Nanobody variants against a Pseudonocardia CAAX protease

A tyrosine stood out from a helix at the binding site on this CAAX protease from Pseudonocardia, with hydrophobic residues and acidic side chains around it. The binder was a nanobody of 120 residues. All structures and binding outcomes described here were computed, and none came from an experiment.

Target sequence: MSNSPAGSASPLLIQQYLSPARLSTYVGACGGDLGTALGLYRWNASVSAAFWEVLGHGEVILRNAMHDQLTAHHQRRGLPGEWFDDPQGVFNNRTTDDVQTAKRRAGRGAPPGKVVAELSFGFWRYLLANRYSTTLWPAIRHAFPQLPRRGNTRPLLERPVNDLHLLRNRIAHHEPLIREPLHKRLASLEYVLDQIDPQVRVWALDDGGRLTTLLASRP

Starting nanobody: QVQLVESGGALVQPGGSLRLSCAASGRFDSISSARWYRQAPGKEREWVAYISSSGVFTLYEDSVKGRFTISRDDARNTVYLQMNSLKPEDTAVYYCAAWIRVRSLYYHYWGQGTQVTVSS

A model of the two together, with the target as the first chain:
């Protein structure tokens, strides 16, 4: 009794190779129906891929906007080396270690741009933390010209960037997104890029409607 | 050519409510993100609220959180600020500001302001 076309696999066979543990969140969300759960699993993979693209654009734009302002501030103060060499001793051990790791990955004698490209999303999020509010934020804030000029504006950026970092990590680790407020995460990405430049935001989020269509078509 | 015009400012008693409107007019493609600011007498202009182009992400200055709500109606090209539980310290000229797409480029516009006075 097989009416399946060539290339179809049973839900139980697929569960064997994906593991019951990996599918358990989806099975629970679908009332125990494995066939429906595999559809949701596949949807999650598709939405993860779509988010990965726009988060990737966001990461590069955020990194370069912050790097440019840190460099400009460093140069205006006449400081030696690059901002990430930290000649004034502003960095804690974690930030210093992250820079040393990036330098190793970039290679001996690498230009500054190669070192910067090796700094993770988590590094840039960490530079927005409260510990750097008086030391780095005064320079970094100029990467976000659309933020309010006054008040405690650092958290207005740090919080949505932290949410995006957590989402990026879930995607990188193939973790389920089905319980994440994905419309809010997309709007957070829009907000962060909007603080840099609305024209750049439009370019970065222009995926032909792929992500919003996927979000609207959740099984 | 493109203008933002605020309306709805009034004199109200403490605890009262007002709804401010910010209508965009002229030749443009769309309103992107928008903000409300306010300026009290003798004070510098301060940010009050933000709304993303989609309307999904909103953010508020701490002193108005829970009392003020920013919203948008793109069909009417209007951004709103609903102000509830008004206090005397909310007395200010309220300004809207928005990024507006005109011929594929984004330009920043300010309204002229609308006066809100909260007094007994």
């Amino acid at each position: 009794m097989s009416n399946s076309p060539a290339g179809s696999a049973s839900p139980l066979l697929i569960q064997q190779y994906l593991s019951p543990a990996r599918l358990s969140t989806y099975v629970g969300a679908c009332g125990g129906d494995l066939g429906t759960a595999l559809g949701l699993y596949r949807w999650n993979a598709s939405v993860s891929a779509a988010f990965w693209e726009v988060l990737g654009h966001g990461e590069v734009i955020l990194r370069n906007a912050m790097h440019d302002q840190l460099t400009a501030h460093h140069q205006r103060r006449g400081l030696p080396g690059e901002w990430f060499d930290d000649p004034q001793g502003v960095f804690n051990n974690r930030t210093t270690d992250d820079v040393q790791t990036a330098k190793r990955r970039a290679g001996r004698g690498a230009p500054p741009g190669k070192v910067v490209a090796e700094l993770s999303f988590g590094f840039w999020r960490y530079l927005l933390a409260n510990r750097y509010s008086t030391t780095l934020w005064p320079a970094i804030r100029h990467a976000f010209p659309q933020l309010p000029r006054r008040g405690n504006t650092r958290p207005l950026l740090e919080r949505p960037v932290n949410d995006l970092h957590l989402l990026r990590n879930r995607i990188a680790h193939h973790e389920p997104l089905i319980r994440e407020p994905l419309h809010k995460r997309l709007a957070s990405l829009e907000y962060v890029l909007d603080q840099i430049d609305p024209q750049v935001r439009v370019w970065a989020l222009d995926d032909g409607g792929r992500l919003t269509t996927l979000l609207a078509s959740r099984p | 050519q493109v203008q933002l015009v605020e309306s709805g400012g009034a004199l109200v008693q403490p605890g009262g409510s007002l709804r401010l409107s910010c209508a965009a007019s002229g030749r443009f493609d769309s309103i992107s993100s928008a903000r409300w600011y306010r300026q009290a007498p003798g004070k510098e202009r301060e940010w009050v609220a933000y709304i993303s182009s989609s309307g999904v992400f909103t953010l508020y200055e701490d002193s108005v959180k829970g009392r003020f709500t920013i919203s948008r109606d793109d069909a009417r090209n209007t951004v709103y600020l609903q102000m509830n539980s008004l206090k005397p310290e909310d007395t200010a000229v309220y300004y809207c500001a928005a990024w507006i797409r005109v011929r594929s480029l984004y330009y920043h516009y300010w309204g002229q302001g609308t006066q809100v006075t909260v007094s007994s």

Residues are numbered sequentially along each chain, not by an antibody scheme. The tyrosine was target Y191, and in the starting model the binder's CDR2 residues Y50, F57 and L59 gathered around it. Binder S32, S33 and S53 formed hydrogen bonds with target R201, D194 and E190, respectively, while CDR3 reached target Q146, P198, Q199 and V202. Each variant was made from the best design so far and compared with it.

1. The CDR2 mutations S54G and F57N together were predicted to destabilize the complex. Binder F57 had rested against target P160, A187, S188 and Y191, whereas S54 had only grazed target A187 and E190. The variant could not be placed reliably on the target. Replacing a well-packed ring with a small amide was the likelier cause, although the two mutations were not separated.

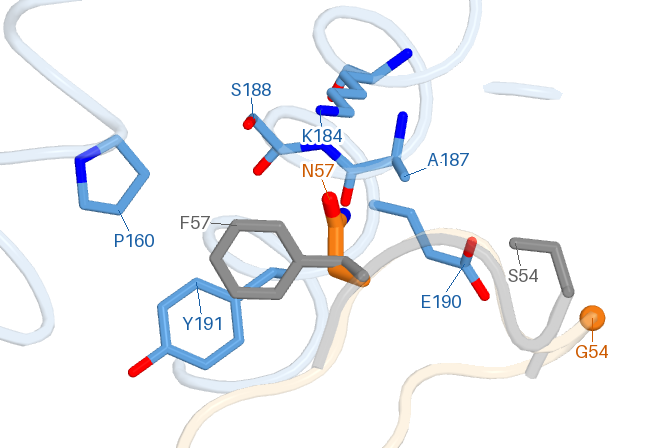
Binder F57N and S54G laid onto the earlier pose near target P160, A187, E190 and Y191, with old side chains gray, new ones orange and target residues blue. These views use one predicted model apiece and draw its polar contacts as dashes; only those that persist from model to model count as bonds in the text.

2. With S33A in CDR1, computed binding went down. The serine had formed a hydrogen bond with target D194, and the alanine variant had no dependable binding geometry. Since alanine lacks only the hydroxyl, that bond probably helped to hold the starting design in place.

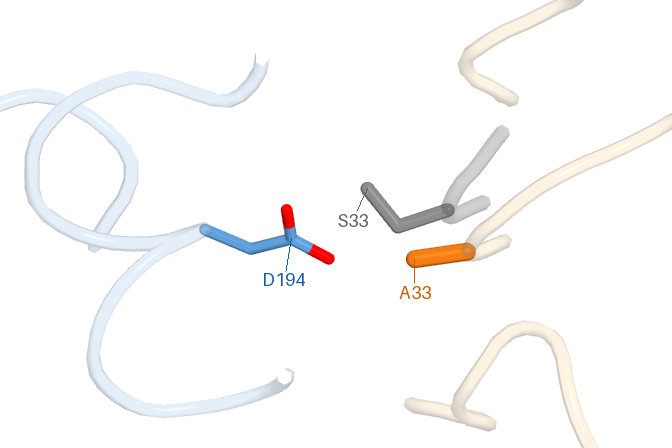
Binder S33A beside target D194.

3. Pairing Y50W with F57V in CDR2 lowered computed binding. Both original rings had touched target Y191, and binder Y50 had also hydrogen-bonded to target D194. The new arrangement was uncertain. Tryptophan is bulkier than tyrosine and lacks its hydroxyl, while valine covers less surface than phenylalanine, so either could have spoiled the fit.

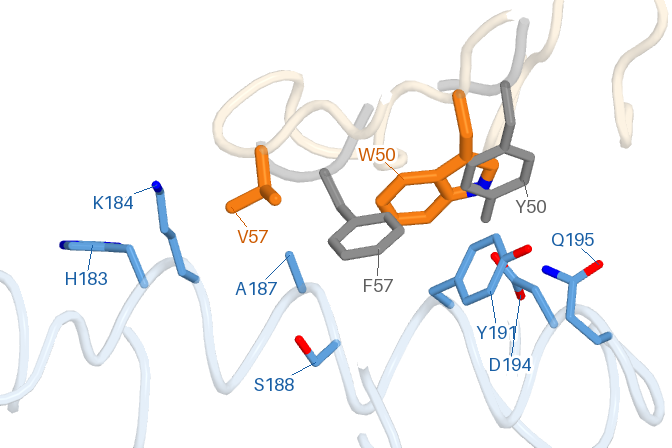
Binder F57V and Y50W with target A187, S188, Y191, D194 and Q195.

4. S33E was predicted to destabilize the complex. It put a longer, negatively charged side chain where the binder's serine had bonded to target D194. Repulsion between the acids was a reasonable explanation, though there was no trustworthy model of the variant to confirm it.

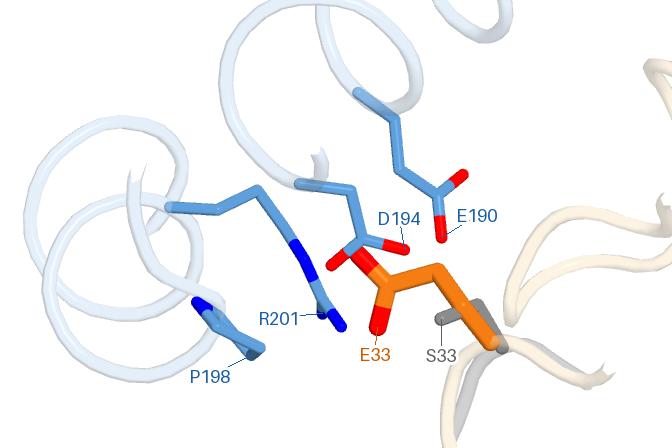
Binder S33E laid onto the earlier pose, with target E190, D194, P198 and R201.

5. Computed binding fell with S32E in CDR1. Binder S32 had hydrogen-bonded to target R201, and a glutamate could in principle have made a salt bridge there, but no clear binding mode emerged. The longer side chain may have fitted poorly, or brought its charge too near target D194.

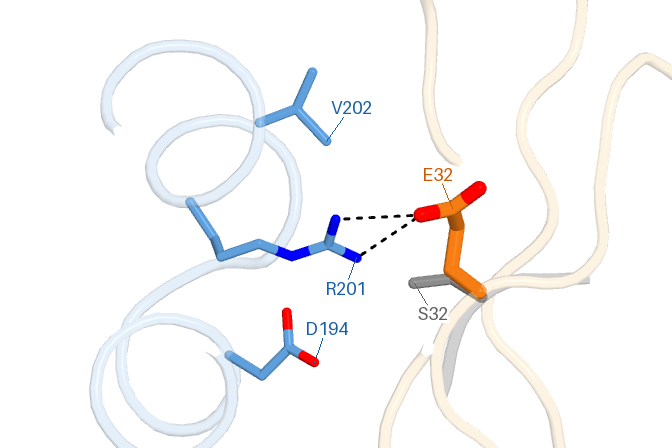
Binder S32E near target D194, R201 and V202.

6. The combination of S32E and S33H was predicted to destabilize the complex. It replaced the small CDR1 hydroxyl groups that had bonded to target R201 and D194, and it left the binder's position in doubt. Because S32E had been unfavorable alone, the histidine's own effect could not be judged.

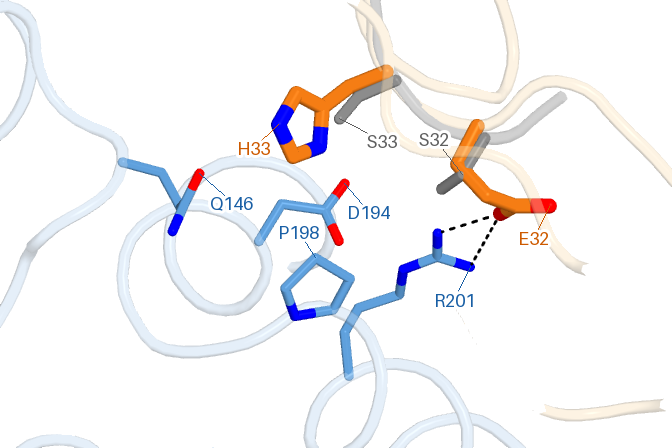
Binder S33H and S32E with target Q146, D194, P198 and R201.

7. When S32Y in CDR1 was combined with L105S in CDR3, computed binding went down. Binder S32 had bonded to target R201, while L105 had only brushed target Q199. No reliable contacts could be read from the variant. Crowding by the tyrosine was plausible, but a cost from losing the leucine could not be excluded. The starting nanobody remained the best design so far.

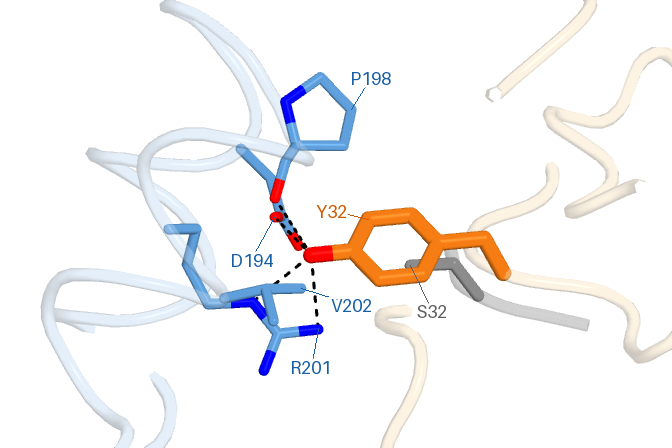
Binder S32Y among target D194, P198, R201 and V202.

8. V56F in CDR2 was predicted to stabilize the complex greatly. The valine had lain against target K184 and A187, and the phenylalanine reached target H183 instead. Elsewhere, binder W99 lost its hydrogen bond to target Q146, and binder Y106 stopped packing against target Q199. The ring's broader surface against the helix presumably outweighed these losses. V56F was carried forward.

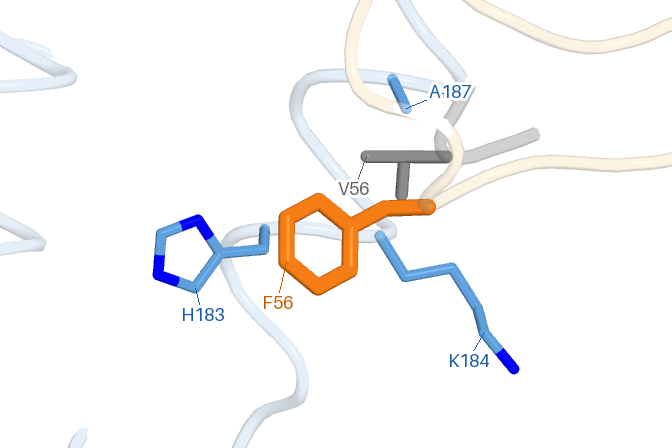
Binder V56F beside target H183, K184 and A187.

9. Together, S33N in CDR1 and S54K in CDR2 brought computed binding down. The asparagine kept the hydrogen bond to target D194. The lysine exchanged the serine's faint contact with target A187 and E190 for a similarly faint one with target T212. These contacts did not explain the decline, and neither mutation was kept.

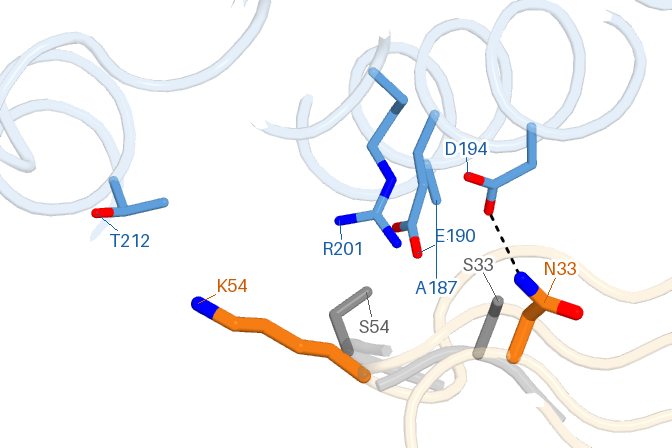
Binder S33N and S54K with target A187, E190, D194, R201 and T212.

10. F57K was predicted to destabilize the complex severely. The binder's phenylalanine had covered the largely nonpolar patch of target P160, A187, S188 and Y191, and with lysine the nanobody had no convincing placement. This single mutation showed that position 57 mattered in its own right. A flexible, charged chain was probably a poor substitute for a flat ring, since burying an unpaired charge is costly.

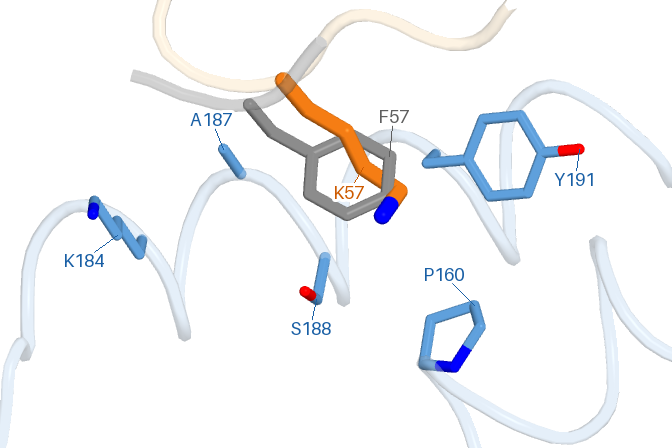
Binder F57K with target P160, K184, A187, S188 and Y191.

11. Computed binding went up with W99F in CDR3. Both rings lay against target P198, so the contacts offered no clear reason. The tryptophan's hydrogen bond to target Q146 had already disappeared with V56F, and a smaller ring without a polar nitrogen may simply have fitted more comfortably. W99F joined V56F in the best design so far.

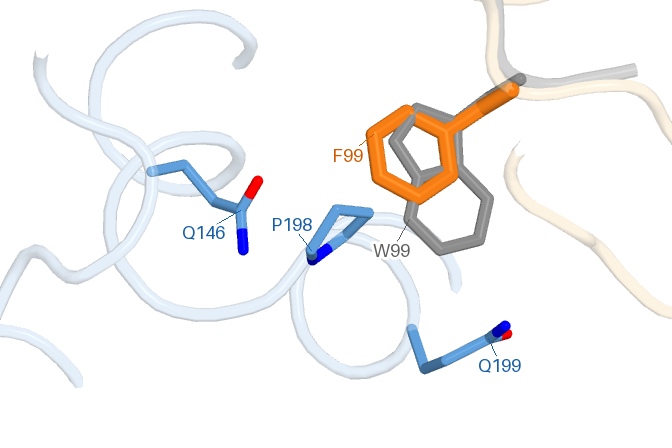
Binder W99F near target Q146, P198 and Q199.

12. Y50R in CDR2 with F99Y in CDR3 sent computed binding sharply down. Binder Y50 had packed against target Y191 and bonded to target D194, while binder F99 had met target P198. The variant's pose was too uncertain to interpret. Although arginine can pair with aspartate, losing the ring beside target Y191 may have cost more. The added hydroxyl at binder position 99 could also have contributed.

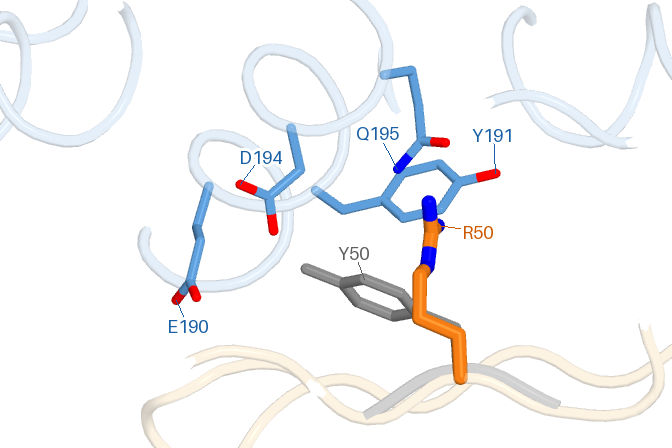
Binder Y50R laid onto the earlier pose, with target E190, Y191, D194 and Q195.

13. F56S was predicted to destabilize the complex strongly. Where the phenylalanine had pressed against target H183, the serine scarcely reached H183 and A187. With valine also ranking well below phenylalanine, the result suggested that this binder position benefited from a large hydrophobic side chain.

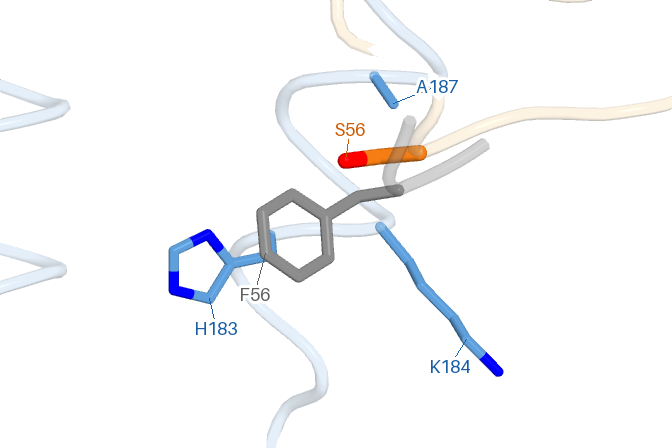
Binder F56S beside target H183, K184 and A187.

14. A large drop in computed binding followed S53K in CDR2. The serine had hydrogen-bonded to target E190 through both its backbone and its side chain. Lysine kept only the backbone bond and formed no salt bridge, although binder Y106 regained its packing against target Q199. A short, well-placed hydroxyl apparently suited this acid better than an opposite charge on a long chain.

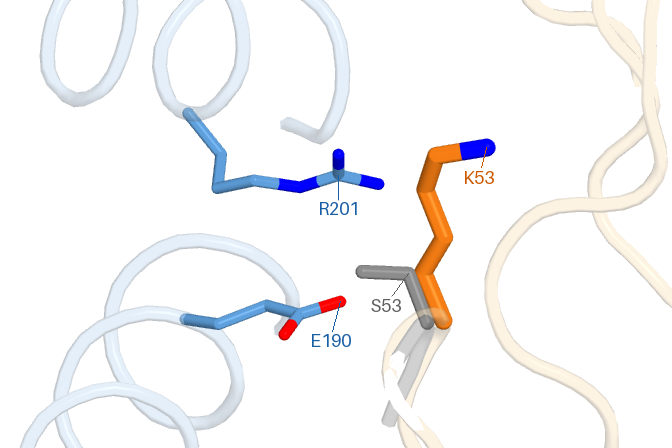
Binder S53K with target E190 and R201.

15. L59F in CDR2 and Y106V in CDR3 together raised computed binding greatly. Binder F59 kept the leucine's contacts with target L156 and Y191 and added P148. Binder V106 kept the backbone bond to target Q199 and the contact with V202, and also packed against P198 and Q199. The pose shifted, so that binder Y50 bonded to target Q195, and binder S53 lay against target E190 and bonded to D194. Hydrogen bonds from binder S33 to target D194 and from binder R35 to target Q195 were lost, as was the packing of binder E44 against target R150. Closer hydrophobic fit may have driven the gain, but neither mutation could be credited alone. Both were carried forward.

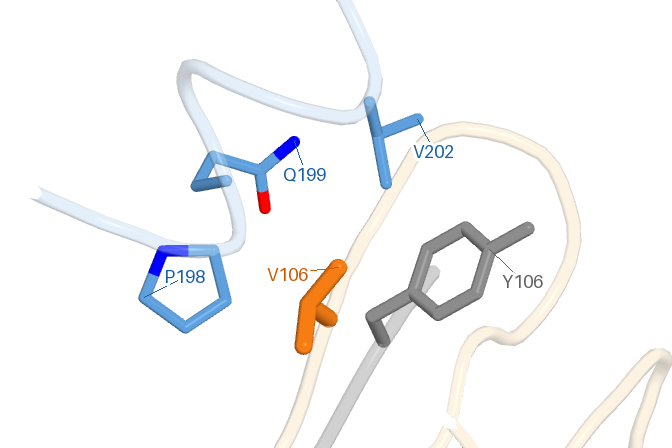
Binder Y106V with target P198, Q199 and V202.

16. Reversing one mutation with F59L, together with H108Q in CDR3, left computed binding about the same. The leucine touched target Y191 but not P148 or L156. Binder Q108 grazed target Q146, where the histidine had made no lasting contact. The hydrogen bonds of binder S33 and R35 returned, binder W47 met target L156, and the newly gained contacts of binder Y50 and S53 vanished. This hinted that F59 was dispensable once V106 was present, though H108Q might have compensated. The variant was not kept.

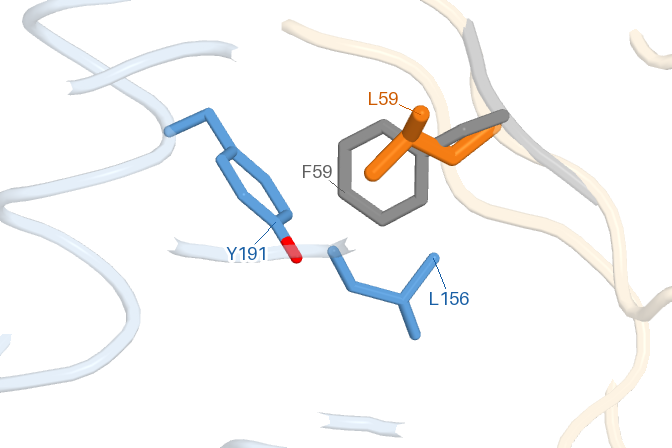
Binder F59L near target L156 and Y191, with the old binder laid onto the new pose.

17. V106D was predicted to destabilize the complex greatly. The aspartate kept the backbone bond to target Q199 and the contact with V202, and it formed a salt bridge with target R201. However, it gave up the valine's packing against target P198 and Q199 and sat near the negative charge of target D194. Binder S53 also lost its packing against target E190 and its bond to D194, and binder R101 left target V202. The salt bridge apparently could not repay the repulsion and lost packing.

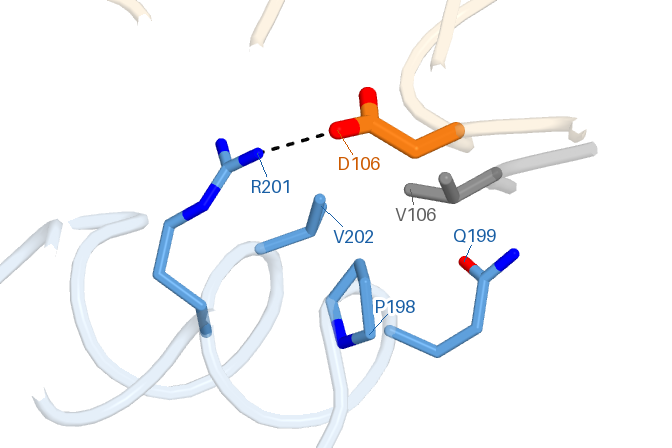
Binder V106D with target P198, Q199, R201 and V202.

The best design overall was variant 15, carrying V56F, L59F, W99F and Y106V. Its computed binding was far above that of the starting nanobody, and its interface was predicted with confidence.

Final nanobody: QVQLVESGGALVQPGGSLRLSCAASGRFDSISSARWYRQAPGKEREWVAYISSSGFFTFYEDSVKGRFTISRDDARNTVYLQMNSLKPEDTAVYYCAAFIRVRSLVYHYWGQGTQVTVSS

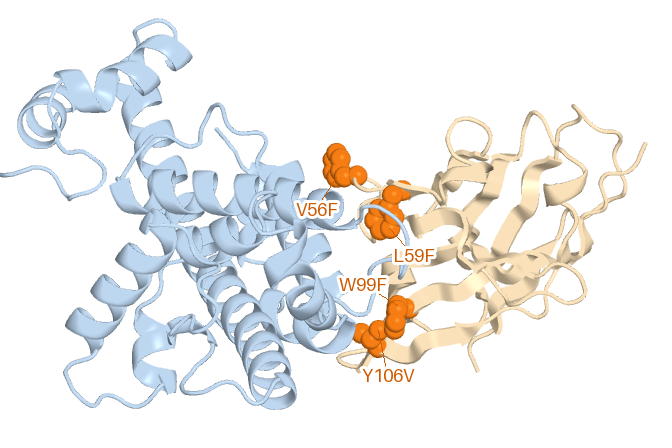
The whole final complex, with the target pale blue, the binder pale orange and the side chains that differ from the start as orange spheres.

Against this target, the predictions favored an aromatic CDR2 surface along the helix bearing Y191. The clearest cases were binder F57, over target P160, A187, S188 and Y191, and binder F56, which lay against target K184 and A187 in the final model. Binder Y50 was best retained, although it was never changed alone, and position 59 appeared to accept leucine or phenylalanine. In CDR3, the favored design met target P198 and its neighbors with more compact hydrophobic residues, phenylalanine at binder position 99 and valine at 106, the latter also bonding to target Q199 through its backbone.

Near the target's charged E190, D194 and R201, the predictions favored small hydrogen-bonding side chains, with serine preferred at binder positions 32, 33 and 53, though S33 no longer bonded to the target in the final pose. They argued against small or polar replacements for the rings at binder positions 56 and 57, and against adding a charge merely because an opposite one lay nearby. S32E, S53K and V106D each offered such a pairing, and each lowered computed binding.